Side-chain swaps in a minibinder against an ArsR family regulator

The binder covers a mostly helical surface of an ArsR family transcriptional regulator from Chloroflexota, where leucines and aromatic rings lie among charged side chains. It is a 69-residue minibinder that faces the target mainly with its first and third helices. Every structure and binding outcome here is a computer prediction, and none is a measurement.

Target sequence: MSEGNPQINRVLDALGNQVRRDILLMLREGPMPVGTIATHFSISRPAISKHLRILQEADLVGYNINGTSNVFYLKPAGFRDLRVYLDLFWDDALAHFKRFAEGNRHLEP

Starting binder, the first working design: DDDDDDDDFDKDAVELFIDIFSLLIAVYNPELGKAAKSQAQEALKTAKTKSELARRLKKIFDEYYEAIE

Predicted complex (target, then binder):
Amino acid sequence: MSEGNPQINRVLDALGNQVRRDILLMLREGPMPVGTIATHFSISRPAISKHLRILQEADLVGYNINGTSNVFYLKPAGFRDLRVYLDLFWDDALAHFKRFAEGNRHLEP
Amino acid sequence: DDDDDDDDFDKDAVELFIDIFSLLIAVYNPELGKAAKSQAQEALKTAKTKSELARRLKKIFDEYYEAIE
């Protein structure tokens, strides 16, 4: 990892997986419990929870405890950092996505 | 240099880039996100070089970035 902005690398890595992007698209419509999120995918609930942890560590989602379940929601701050990065560093951003796409083949669900 | 890099494997990387950028727009406005994705995918299909594609994608996303202010 370079000495640059580790937060943006964390964001780009989090967004390199299709399941995680699909989760974010669902959360756009409002907060959603982890159990509800998991019903939209064919992978296990522990795997969905792992994806949500990755998104949380990238500051793209947060959660509140609501009764029996964690309810996840989008955090605009993580997307603002991505927006600023893409606006300022377009050529570097495209190279990063190419690198992540090639590496994404090896990512686990 | 350019001919090898302008071929098929860039399609997956560009699809990822399009998906991420359109998601960023869709966070603010779902219909603009859909429109940006559609225009970016058209550019992917019709651009003849990687440099042309990069310029067209930047123009598309700058336009939608301005639209969501």

Trial 1, K58F+F61M+Y65A, scores about level with the working design and is not kept. In the binder's third helix, positions 58 and 61 both leave target Trp90, the new phenylalanine resting against Asp87 and the methionine against Leu86. Ala65 still touches target Arg83, so the contacts are mostly redistributed.

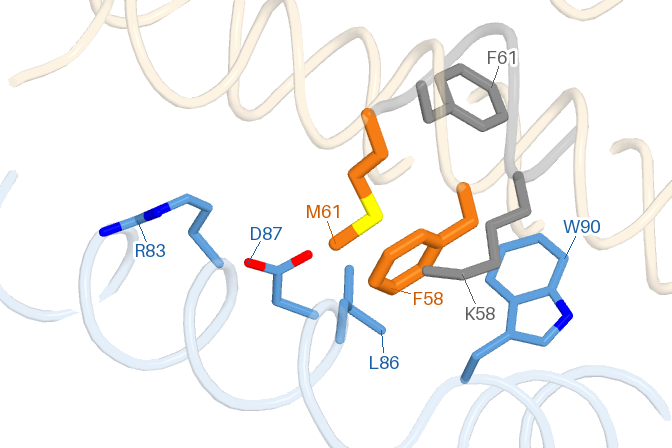
K58F and F61M near target Leu86, Asp87 and Trp90, with old side chains in gray, new ones in orange and target residues in blue. Dashes in these pictures mark polar contacts in a single prediction; the text follows the consensus of the predictions, so the two can differ.

Trial 2, D10E+F21M, leaves computed binding essentially unchanged and is set aside. Binder loop position 10 loses its salt bridge to target Lys98, while Met21 in the first helix keeps target Leu86 but misses Trp90. Neither lost contact appears essential.

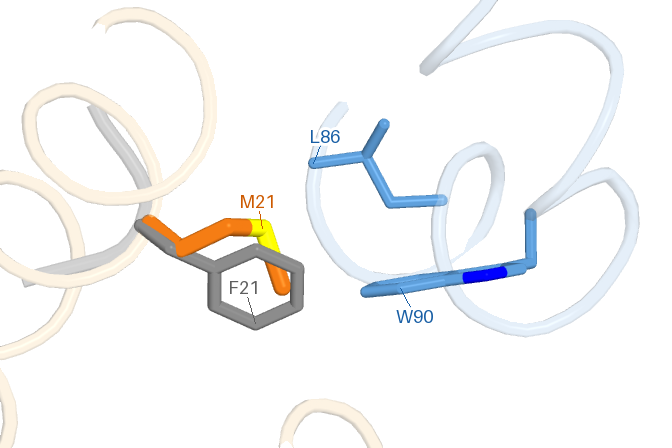
F21M beside target Leu86 and Trp90.

In trial 3, D19W+F21V+V27Y makes little difference to predicted binding and is dropped. Binder Trp19 trades a salt bridge with target Arg21 for packing against Arg21 and Leu25. Val21 retains the old ring's partners, and Tyr27 adds target Leu74 and a backbone hydrogen bond to Arg28. Gains and losses may cancel.

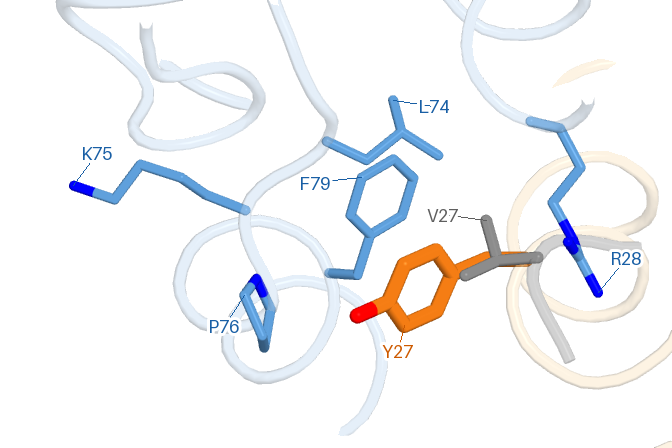
V27Y among target Arg28, Leu74 and Phe79.

Trial 4, L24M+V27I, is predicted to improve binding and becomes the working design. In the first helix, the flexible Met24 keeps target Leu82 and Arg83 and also reaches Phe79 and Leu86. Binder Ile27, slightly bigger than valine, adds target Leu24 and Leu74 to its contact with Phe79. Fuller coverage of this nonpolar patch is a plausible cause, though neither swap is tested alone.

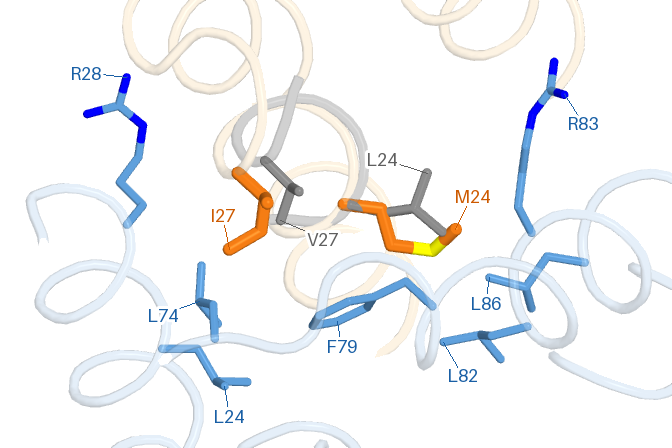
L24M and V27I with target Leu24, Leu74, Phe79, Leu82 and Leu86.

With I20M+L23M+A26V in trial 5, computed binding goes down, and the swaps are discarded. Binder Met20 keeps target Leu15 but exchanges Phe97 for Leu12. Met23 adds target Leu24, and Val26 only grazes the surface, as alanine does. Branched isoleucine may fit between target Leu15 and Phe97 better than methionine.

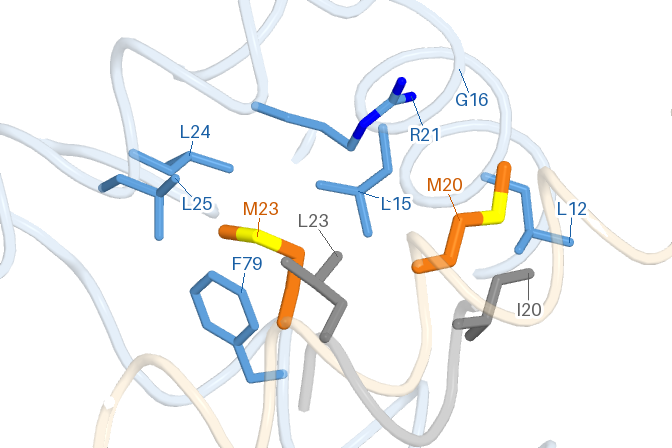
I20M and L23M near target Leu12, Leu15, Arg21 and Leu25.

Trial 6, L23T+L53A+A54K, scores above the working design and replaces it. Binder Thr23 touches target Arg21 and Leu25 just as leucine does, and position 53 has no lasting target contact in either form. Lys54, in the third helix, stays against target Trp90 and adds a salt bridge to Asp91. That charge pair is the clearest new interaction, but its share of the gain is unknown.

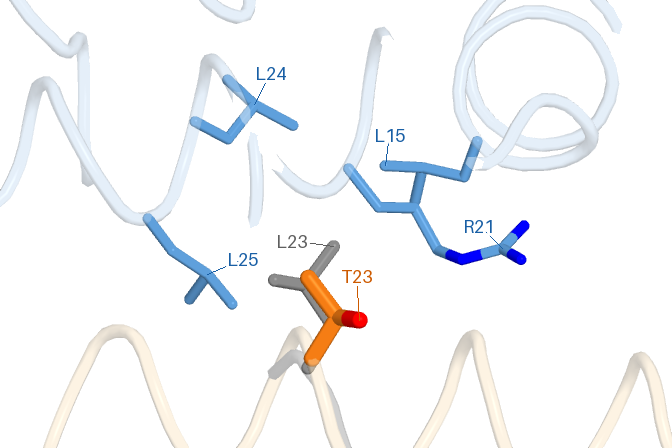
L23T beside target Arg21 and Leu25.

Trial 7, K54V+L57W, is predicted to impair binding and is not retained. Binder Val54 touches target Leu94 but cannot pair with Asp91. Trp57, despite its size, hardly meets target Trp90, where leucine packs steadily. Weaker packing around that ring could explain the decline.

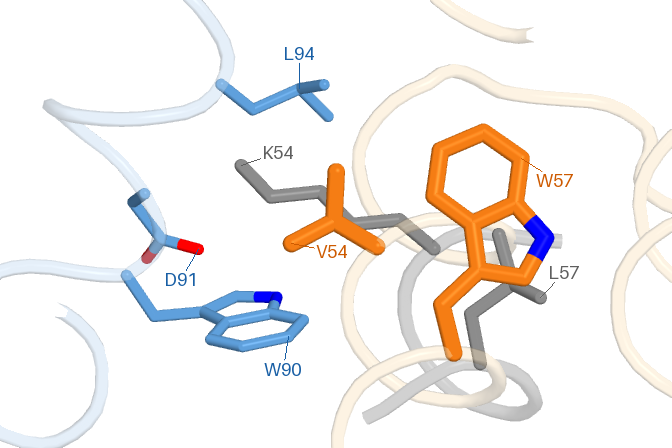
K54V and L57W around target Trp90, Asp91 and Leu94.

Computed binding goes up in trial 8 with D7P+D8N, and both swaps carry forward. Neither aspartate in the binder's opening loop holds a steady contact. Pro7 now makes a backbone hydrogen bond to target Lys98, and Asn8 lies against Leu94 and Ala95. Shedding negative charge may help this very acidic loop settle close to target Asp91.

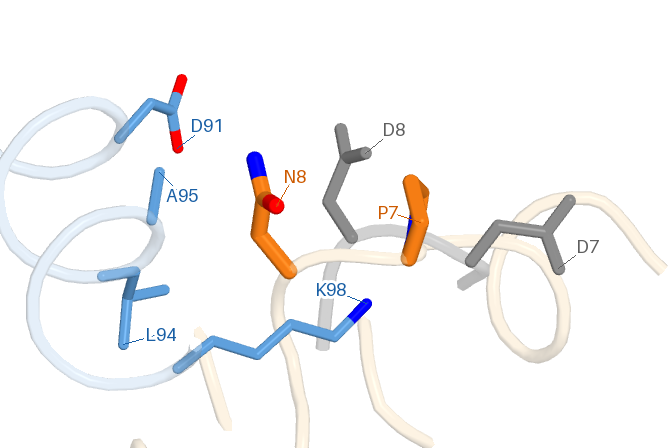
D7P and D8N near target Asp91, Leu94, Ala95 and Lys98.

Trial 9, P7E+L57V+K58E, scores far below the working design and is discarded. No reliable bound arrangement emerges, so the new contacts cannot be read. The swaps alter binder Pro7, which bonds to target Lys98, along with Leu57 and Lys58, which both lean on Trp90. Glu58 might also be repelled by target Asp87 and Asp91.

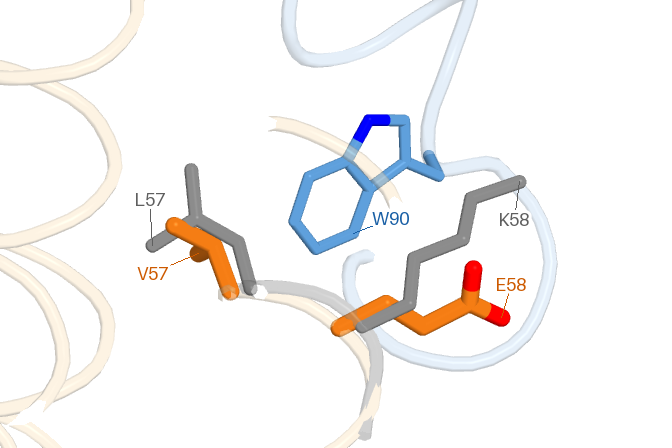
K58E and L57V laid onto the working design's pose beside target Trp90.

In trial 10, I20R+N29D sends computed binding sharply down and is dropped. The binder's placement is again uncertain. Its Ile20 normally sits against target Leu15 and Phe97, whereas loop residue Asn29 merely brushes Arg28. A charge forced into that nonpolar site is the likelier problem.

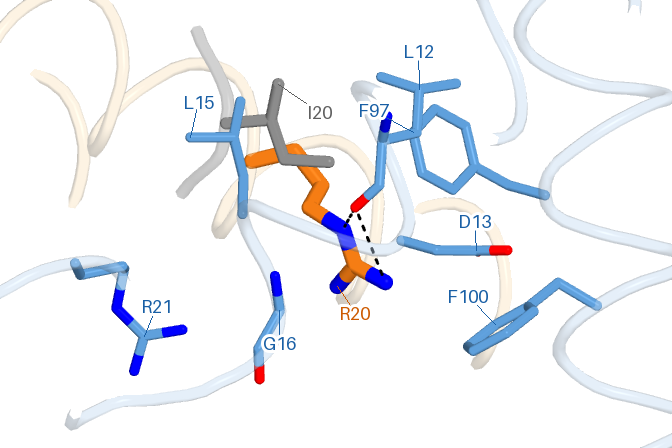
I20R near target Leu15, Gly16 and Phe97.

Trial 11, P7Q+D12E, scores much like the working design, which stays. Binder Gln7 preserves the backbone hydrogen bond to target Lys98, so that bond does not require proline. Glu12, in the first helix, loses the aspartate's salt bridge to target Arg105 at no evident cost.

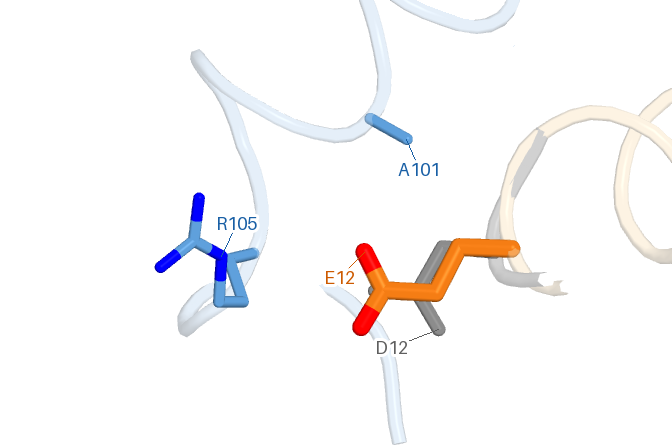
D12E beside target Ala101 and Arg105.

P7I+K54R, trial 12, has no clear effect on predicted binding and is not adopted. Binder Ile7 loses the bond to target Lys98, which suggests that it is dispensable. Arg54 gives up packing on target Trp90 but, being positive like lysine, still pairs with Asp91.

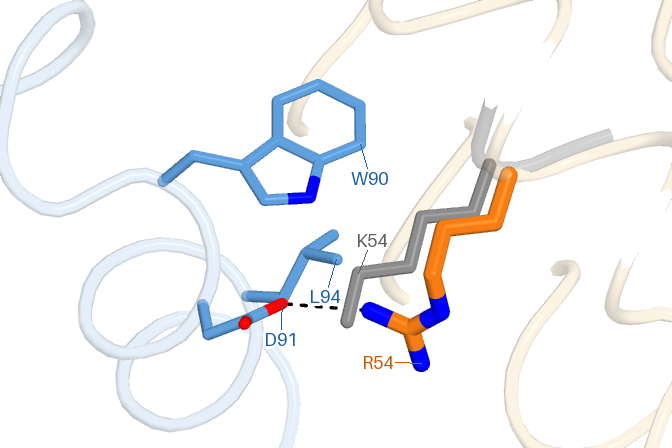
K54R with target Trp90, Asp91 and Leu94.

Trial 13, P7L+E69M, lowers computed binding and is set aside. Binder Leu7 has no stable contact, and terminal Met69 only skims target Arg83, with which glutamate forms a salt bridge. Since Ile7 is tolerated, suspicion falls more on position 69, although binder Met24 also slips off Arg83.

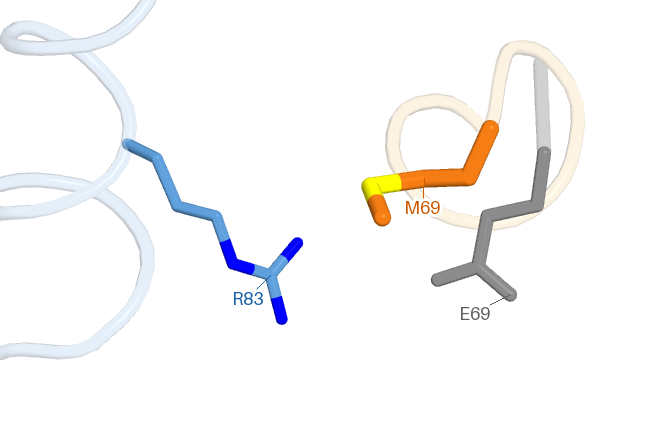
E69M next to target Arg83.

Trial 14, F17I+A26V+K58E, is predicted to impair binding severely and is discarded. It yields no trustworthy pose. Binder Phe17 normally spans target Leu86, Trp90, Ala93, Leu94 and Phe97, a broad surface that isoleucine may be too small to cover. However, A26V and K58E each appear in an earlier losing variant, so the cause stays open.

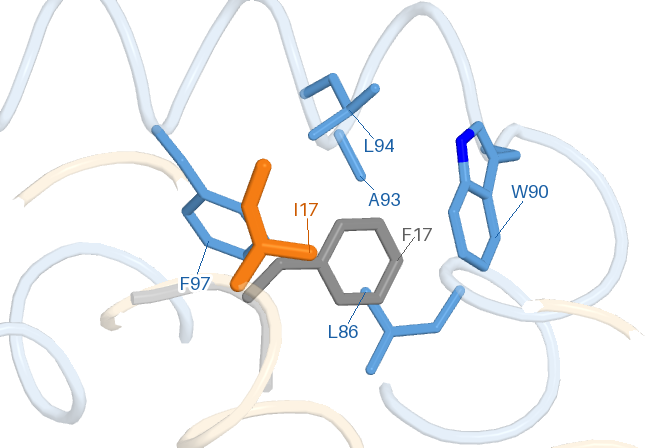
F17I laid onto the working design's pose among target Leu86, Trp90, Leu94 and Phe97.

With L16Q+I20D, trial 15 scores far below the working design, and neither swap is kept. The complex cannot be placed with confidence. Binder Leu16 ordinarily packs against target Gly16, Phe97 and Phe100, one helical turn from Ile20. Burying an amide and a carboxylate here would probably cost hydrogen bonds to water that the nonpolar surface cannot replace.

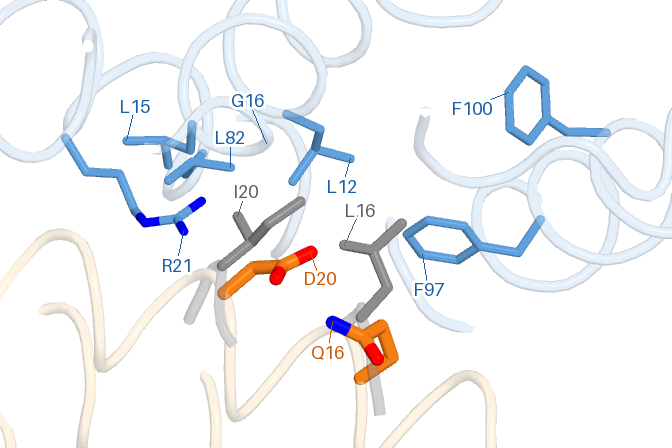
L16Q and I20D near target Leu15, Gly16, Phe97 and Phe100.

Trial 16, K58R+Y65K+E69Q, raises computed binding and gives a new working design. Binder Arg58 stays on target Trp90 while adding a salt bridge to Asp87 and a hydrogen bond to its backbone. Lys65 gives up tyrosine's backbone bond to target Arg83 but also pairs with Asp87. Gln69 trades the Arg83 salt bridge for a backbone hydrogen bond to target Arg80, so that bridge is replaceable. Better charge matching around Asp87 is a reasonable explanation for the combined gain.

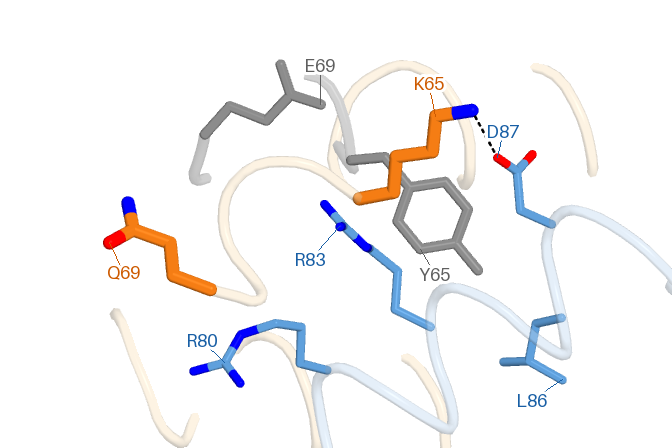
Y65K and E69Q with target Arg80, Arg83 and Asp87.

In trial 17, D19E+M24L+K54M leaves predicted binding about where it is and is not carried forward. Binder Glu19 keeps the salt bridge to target Arg21, and Leu24 touches target Phe79 in place of Leu86. Met54 loses the bridge to target Asp91 but packs on Trp90 and Leu94. In this setting, methionine at 24 and a charge at 54 both look optional.

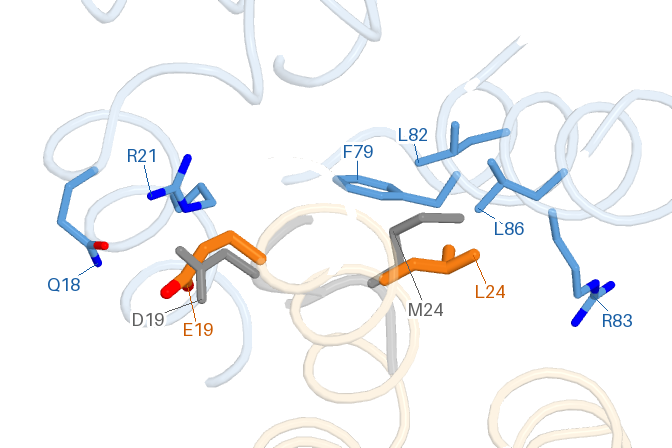
D19E and M24L with target Arg21, Phe79, Leu82 and Arg83.

Trial 18, D10S+A13G+E66D, is predicted to improve binding and becomes the working design. Binder Ser10 touches target Lys98 as aspartate does. Gly13 only grazes target Phe97 and Lys98, where alanine packs, and Asp66 loses glutamate's salt bridge to target Arg83. These thinner contacts do not explain the gain.

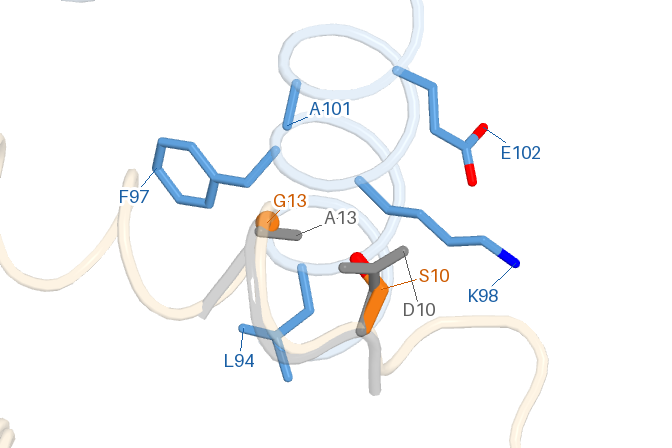
D10S and A13G near target Phe97, Lys98 and Ala101.

Computed binding falls steeply in trial 19 with G13F+F61N, which is discarded. Binder Phe13 packs on target Lys98 and Ala101, but its neighbors Ser10, Asp12 and Leu16 lose contacts, perhaps through crowding. Asn61 keeps only target Trp90, whereas phenylalanine also covers Leu86 and Asp87. Methionine is tolerated at 61 in trial 1, so a small polar residue may suit it poorly, though either swap could be responsible.

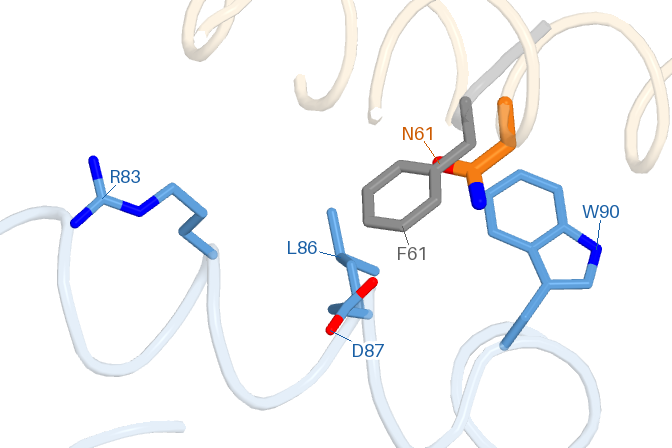
F61N among target Leu86, Asp87 and Trp90.

The best design overall comes from trial 18 and includes the swaps kept in trials 4, 6, 8 and 16. It scores far above the starting binder, with a confidently predicted interface.

Final binder: DDDDDDPNFSKDGVELFIDIFSTMIAIYNPELGKAAKSQAQEALKTAKTKSEAKRRLRKIFDEYKDAIQ

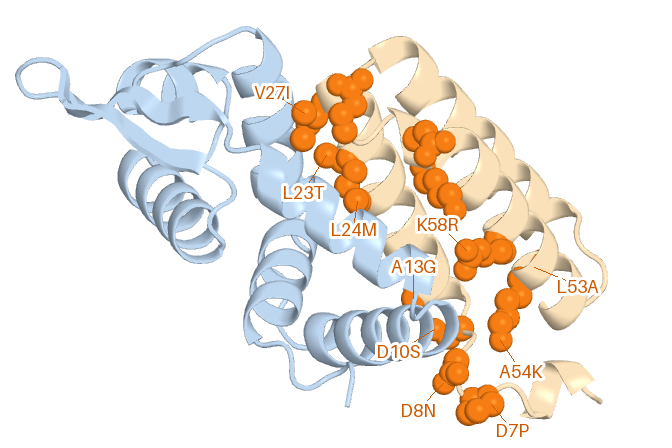
The final complex, with the target in pale blue, the binder in pale orange and side chains that differ from the start as orange spheres.

Because the swaps come in groups, the preferences at single positions are inferences. The predictions favor a nonpolar center on the binder's first helix: Leu16 and Ile20 over target Gly16, Leu15, Phe97 and Phe100, and Phe17 between Trp90 and Phe97. Further along, methionine or leucine at 24 and isoleucine at 27 cover the patch around target Phe79 and Leu82. On the third helix, Leu57 and a large nonpolar residue at 61 suit target Trp90 and Leu86.

Beside that center, the predictions favor binder Arg58 and Lys65 facing target Asp87, and a long side chain at 54 that either pairs with Asp91 or packs on Trp90 and Leu94. They also favor a less acidic opening loop and a small residue at 13, while positions 19 and 21 accept some variety. The choices to avoid, each seen in variants with much poorer predicted binding, are charge at 20, polar residues at 16 or 61, loss of the ring at 17, a bulky ring at 13 and glutamate at 58.